# A helical minibinder against a Leptospiraceae STAS domain

The starting design was a 94-residue minibinder that laid its first and third helices against a STAS domain-containing protein from a Leptospiraceae bacterium.

Target: MGEDFKLSIEYEKDGTIPVIYLEGEITSEADEDISSAYSSIPSELKKKVVIEFSKTMYINSAGIATLIGLITKASEAQGKIEFSGLNSHFKKVMDIVGLADFVVIHDSLEQALEN

Starting binder: SEDYKEIIKRAIEAMAATIKIVIEALEKDEGFKEEVRELRKILDELIKIAENPDLEEFRRIMERYDEVLERILRVLEEEEEEEEEEEERRRRHQ

This is the structural model for those sequences.
Amino acid sequence: MGEDFKLSIEYEKDGTIPVIYLEGEITSEADEDISSAYSSIPSELKKKVVIEFSKTMYINSAGIATLIGLITKASEAQGKIEFSGLNSHFKKVMDIVGLADFVVIHDSLEQALEN
Amino acid sequence: SEDYKEIIKRAIEAMAATIKIVIEALEKDEGFKEEVRELRKILDELIKIAENPDLEEFRRIMERYDEVLERILRVLEEEEEEEEEEEERRRRHQ
Repeated sequence: MGEDFKLSIEYEKDGTIPVIYLEGEITSEADEDISSAYSSIPSELKKKVVIEFSKTMYINSAGIATLIGLITKASEAQGKIEFSGLNSHFKKVMDIVGLADFVVIHDSLEQALEN
Repeated sequence: SEDYKEIIKRAIEAMAATIKIVIEALEKDEGFKEEVRELRKILDELIKIAENPDLEEFRRIMERYDEVLERILRVLEEEEEEEEEEEERRRRHQ
């Protein structure tokens, strides 16, 4: 049985880098929460937004489609999405579905924040 | 807009390739005959929308795939549990 989906947003690096933390299961049910969190970010901070997966337990195929929706929304806002905290399994999934060509994937949040 | 459709198209193609692999893994198993049939329909739909990608249609198709995949995984988990129980029972008969 999977964990319930939870989302939080923190402004790291002295308030300059928004980080959206995704916990639990990422399915199509997460779409509204993810879209709302992204829209809440001041536009001047959208040039780098990190999605943090360290507490993500599961991503299904509809969840992949939901993440693509976020990436396209960011592209329309001339922003940039980066990923951190993916385990090796999810990192391979991102490679297979082609998302690795559209987002920077960091090995850790620390690396994402150093840029 | 055009960048957005390219992202979706590549994801559709990658998922289609993944589903082909799942079908090949299961098509010889009569216990998954219905699931294989459902997967082939899903694959056909993905191939169709790749010509004019649409995010919401892609998402809906993936929801159906996820439902079929969950049924497959549940059956496989139950089969593993039954095998473990039979092995444990045989050990107690020694």

Helix 1 touched the target's Ile68, Thr72, Val97, Asp101 and Phe102. Helix 3 lay against target Ala65 and made polar contacts with Ser28, Asp31, Asn60 and Ser61. All structures and binding outcomes here were computed; none were measured.

Each variant mutated the running best binder, which carried on unless replaced.

## The two binding helices

The first variant combined Tyr4Ala, Met15Phe and Arg59Lys. The bottom line was greatly improved predicted binding. Met15 had only grazed the target, whereas Phe15 packed against its Ser61, Ile64 and Val97. Ala4 kept touching target Thr72, and Lys59 preserved the salt bridge to target Asp31. Binder Ile8, Ala11 and Phe58 gained contacts too, suggesting a closer fit. No mutation could be credited alone, and all three were carried forward.

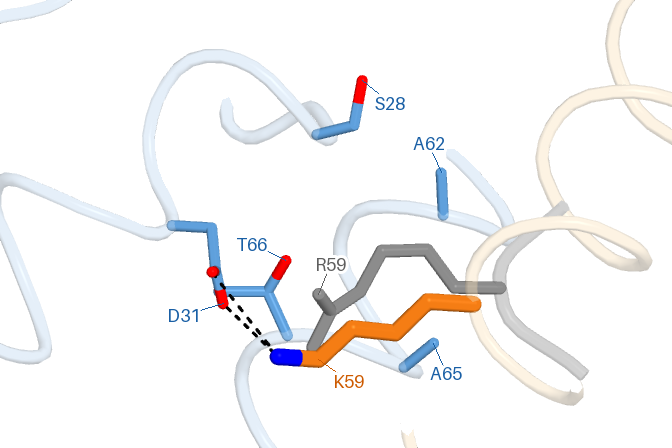
Arg59Lys near target Asp31 and Ala65, with the old side chain gray, the new one orange and target residues blue. Throughout, dashed lines are the polar contacts of just the one model drawn; a bond that most other predictions lack is treated as absent in the text.

With Met62Glu and Glu70Trp, predicted binding went down sharply. Met62 had rested on target Ser61 and Ala65, while Glu70 had no regular partner. The variant could not be placed reliably, so burial of a charge at 62 was only a possible explanation.

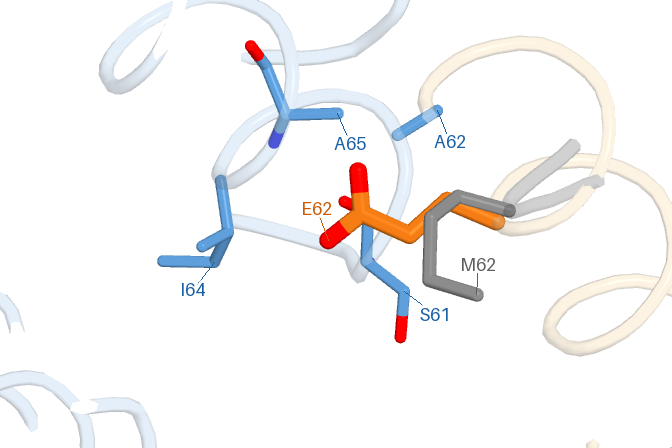
Met62Glu, laid onto the earlier design's pose, near target Ser61 and Ala65.

With Ile8Val, Ala14Met and Glu63Asp, modelled binding came out weaker than for the running best. The shorter Val8 hardly reached target Thr72. Asp63 still hydrogen-bonded to target Ser28 but no longer packed against it, and Met14 found no partner beyond target Val97. Lost packing may have been the cost.

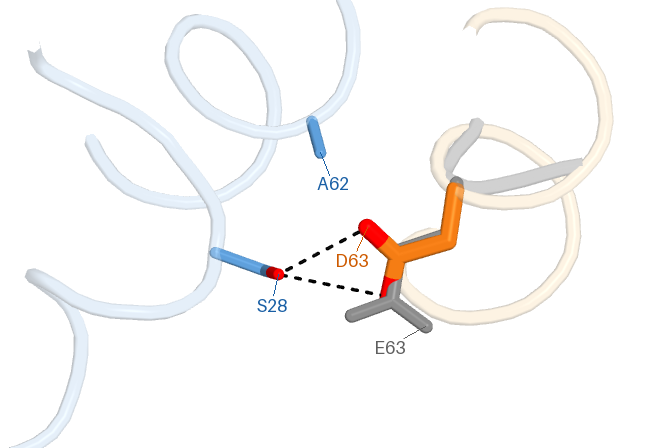
Glu63Asp beside target Ser28 and Ala62.

Given Ala14Met, Glu63Ile and Asp66Glu, the binder was predicted to hold the target far less tightly. Met14 stayed on target Val97, but Ile63 could not hydrogen-bond to target Ser28. Asp66 had bonded to the target's Asn60 and Ser61 side chains and the backbone of Ser61 and Ala62. The longer Glu66 kept only the Asn60 and Ser61 backbone bonds, suggesting a poorer geometric match.

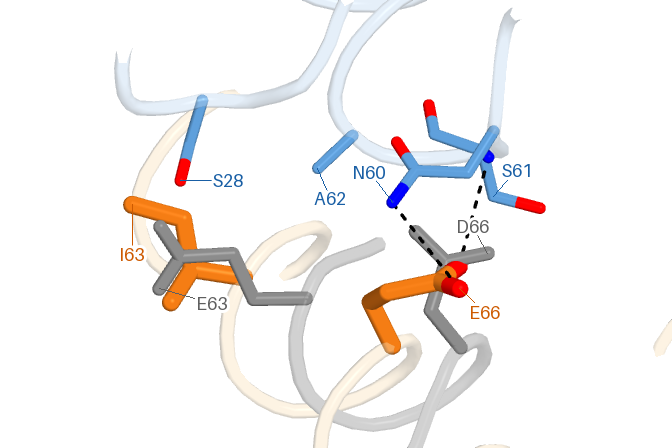
Asp66Glu and Glu63Ile near target Ser28, Asn60, Ser61 and Ala62.

For Ala4Glu, Ile8Val and Phe15Asn, the computed verdict was much poorer binding. No dependable pose emerged. Glu4 may have been repelled by target Glu76, which Ala4 had touched, and the small, polar Asn15 seemed ill-suited to covering target Ile64 and Val97.

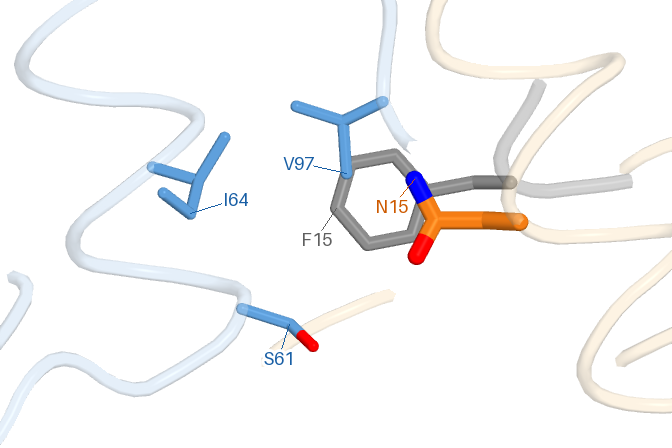
Phe15Asn near target Ser61, Ile64 and Val97.

After Ser1Tyr and Asp66Ser, predicted binding fell steeply. Tyr1, at the binder's tip, made no lasting contact. Of the Asp66 network, Ser66 retained just a backbone hydrogen bond with target Ser61, and binder Phe15, Lys59 and Glu63 also lost packing. Serine was probably too short to replace the carboxylate.

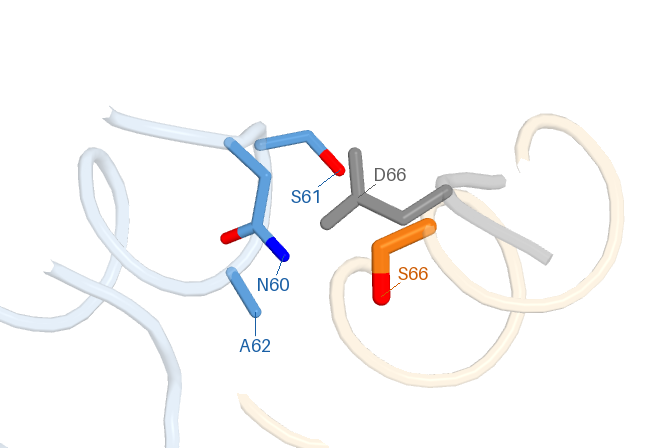
Asp66Ser beside target Asn60, Ser61 and Ala62.

## The central surface and its edges

With Ile7Leu and Met62Ala, expected binding came out far below the running best. Leu7 stayed on target Phe102 and traded Thr72 for Ile68, Ile71 and Leu99. Ala62 fell short of target Ala65, while binder Ala11 and Phe58 lost hold of target Ile68. The new leucine contacts apparently did not offset the losses.

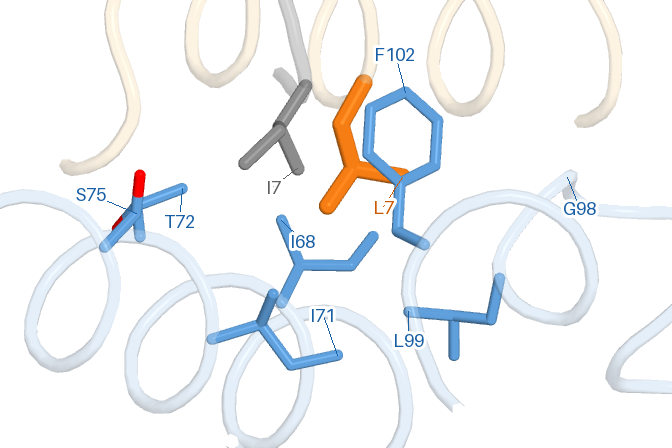
Ile7Leu among target Ile68, Ile71, Thr72, Leu99 and Phe102.

With Ile8Val and Leu55Phe, the binder appeared much less tightly bound in the prediction. Phe55 extended from target Gly69 onto Ala65 and Thr66, but Val8 again drew back from target Thr72. Binder Glu56 also approached the like-charged target Asp31, a possible source of repulsion.

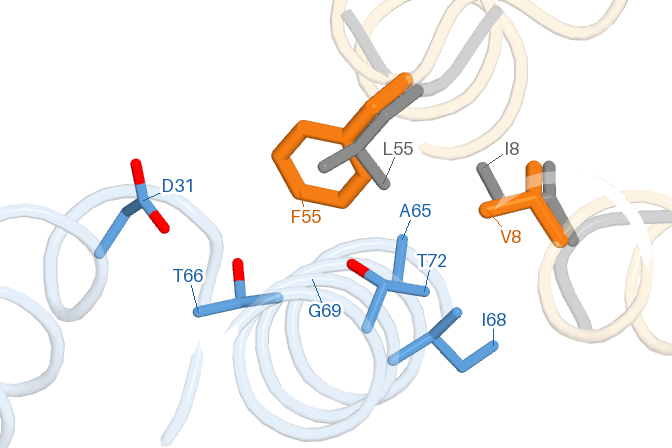
Leu55Phe and Ile8Val near target Asp31, Ala65, Thr66, Gly69 and Thr72.

The bottom line on Ser1Arg and Ala4Ser was far poorer predicted binding. Arg1 found no stable partner. Ser4 gained a hydrogen bond to target Glu76 but gave up packing on Thr72. These small changes did not readily explain so large a drop.

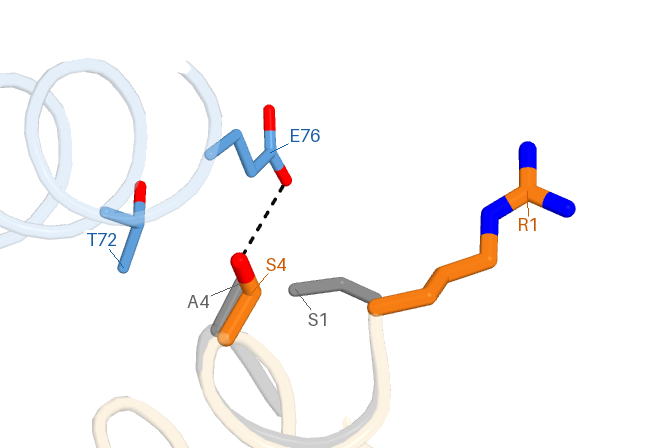
Ala4Ser and Ser1Arg near target Thr72 and Glu76.

With Arg10Leu and Ala11Asn, computed binding went down heavily. Leu10 still touched target Phe102 but could not form the salt bridge to Asp101. Asn11 put a polar amide where alanine had met the hydrophobic target Ile68. Either could have been costly.

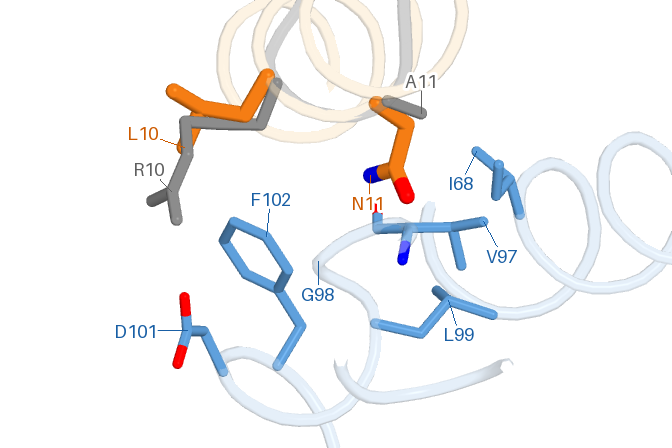
Ala11Asn and Arg10Leu near target Ile68, Asp101 and Phe102.

Ile7Leu with Met62Phe came out far weaker than the running best in predicted binding. Without a trustworthy pose, the new contacts were unknown. A rigid ring may have fitted against target Ser61 and Ala65 less well than flexible methionine, but Leu7 could equally have been responsible.

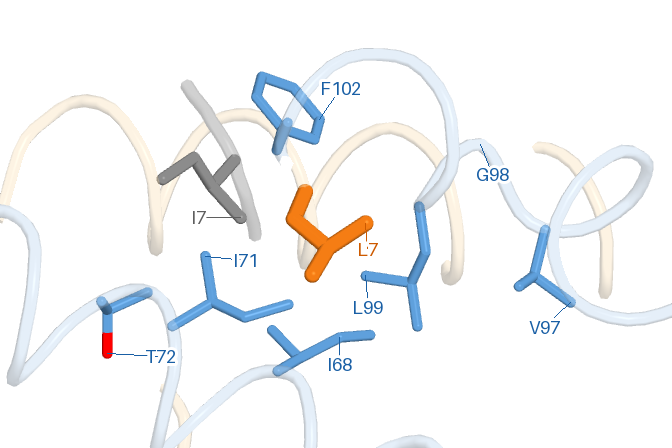
Ile7Leu, laid onto the earlier design's pose, near target Ile68, Thr72 and Phe102.

## The polar rim

With Glu6Arg and Glu63Arg, the binder was predicted to bind more tightly. Arg6 merely brushed target Phe102, and Arg63 packed against target Ser28 without the former hydrogen bond. These contacts did not explain the gain, although replacing negative charges with positive ones may have suited this acidic target. Both mutations were kept.

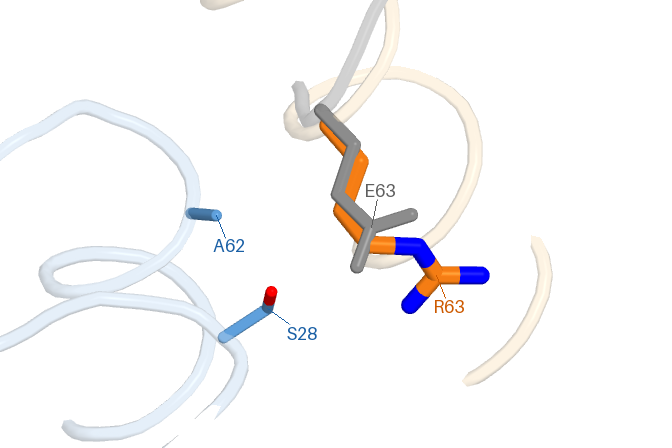
Glu63Arg beside target Ser28 and Ala62.

For Leu69Lys and Glu85Ser, the upshot was improved predicted binding. Leu69 had scarcely reached target Ser61, whereas Lys69 hydrogen-bonded to it. Binder Asp66 gave up its bond to that side chain, and binder Tyr65 its packing there. Position 85 made no sustained contact, so lysine was the likelier contributor, though removing an acid might also have helped. This became the running best.

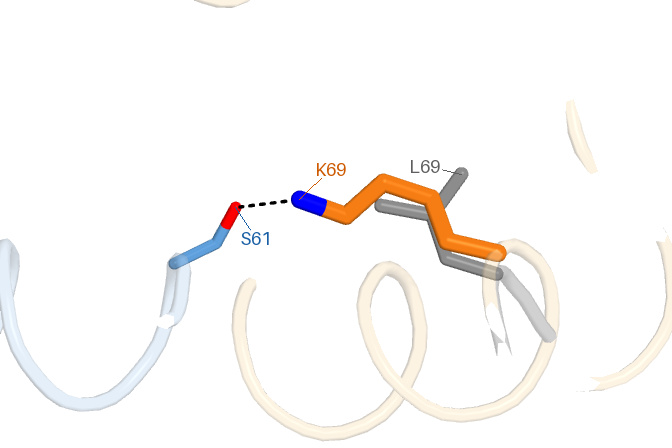
Leu69Lys beside target Ser61.

## Hydrophobic contacts and outlying positions

With Leu55Ile, Glu70Tyr and Glu87Ser, predicted binding stayed about level. Ile55 kept the contact with target Gly69 and added Ile68, while positions 70 and 87 had no consistent partners before or after. The similar-sized hydrophobic swap seemed tolerated, but the variant was not adopted.

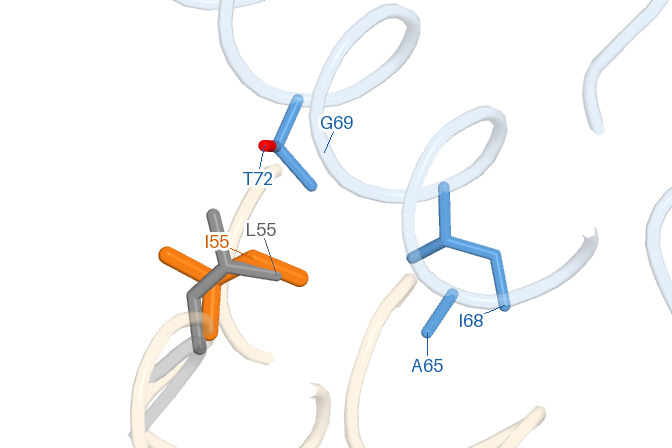
Leu55Ile near target Ile68 and Gly69.

With Ala14Phe and Phe58Ile, modelled binding came out much weaker than for the running best. Phe14 spread from target Val97 onto Val93 and Ile96, but Ile58 left target Ile68 and only skimmed Ala65. Binder Ile7, Ile8 and Arg10 each lost packing, suggesting that the redistributed bulk had shifted helix 1.

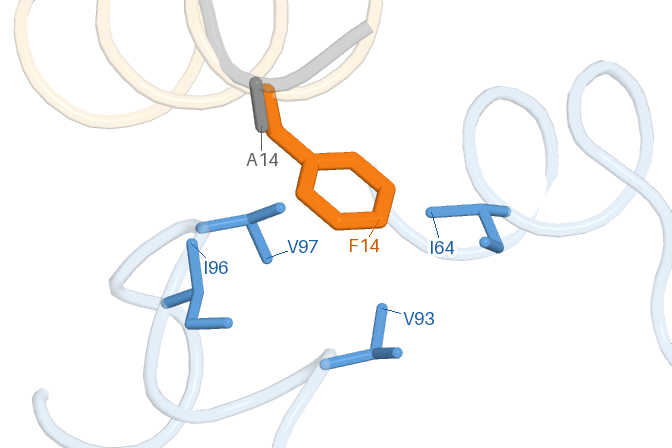
Ala14Phe, with the old binder laid onto the new pose, near target Val93, Ile96 and Val97.

With Ala11Gly, Glu70Tyr and His93Arg, the binder was expected to bind about as tightly as before. Gly11 made only glancing contact with target Ile68 and Val97, and binder positions 70 and 93 stayed unengaged. The alanine methyl seemed dispensable, though new packing by binder Arg10 and Tyr65 may have compensated. The running best stood.

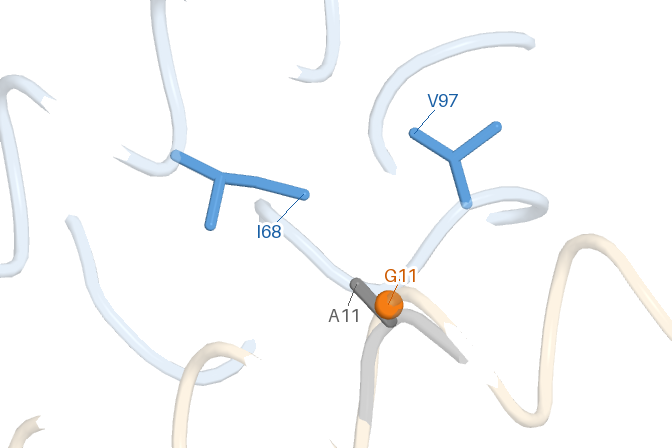
Ala11Gly near target Ile68 and Val97.

## What the target wants

The best design carried Tyr4Ala, Glu6Arg, Met15Phe, Arg59Lys, Glu63Arg, Leu69Lys and Glu85Ser. It had a confidently modelled interface and far better predicted binding than the start.

Final binder: SEDAKRIIKRAIEAFAATIKIVIEALEKDEGFKEEVRELRKILDELIKIAENPDLEEFKRIMRRYDEVKERILRVLEEEEEEEESEEERRRRHQ

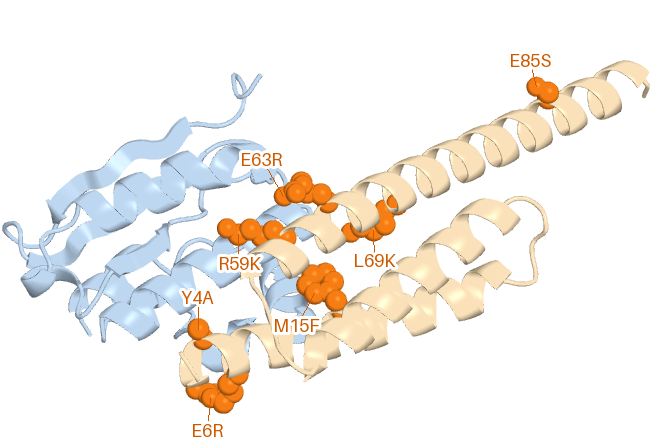
The final complex, with the target pale blue, the binder pale orange and side chains differing from the start as orange spheres.

Since mutations came in groups, each positional preference remained an inference. The predictions favored a hydrophobic center: binder Ile7 and Ile8 against target Thr72, Phe15 over target Ile64 and Val97, and Phe58 and Met62 against target Ala65. They favored alanine at binder positions 4 and 14, alanine or glycine at 11, and leucine or isoleucine at 55.

Around the rim, they favored binder Arg10 and Lys59 opposite target Asp101 and Asp31, Asp66 against target Asn60 and the adjoining backbone, Lys69 reaching target Ser61, and arginine at 6 and 63.

The changes to avoid, on these predictions, were swapping the isoleucines at binder positions 7 and 8, replacing Met62 or Asp66, enlarging Ala14, shrinking Phe58, and putting polar groups at 4, 11 or 15.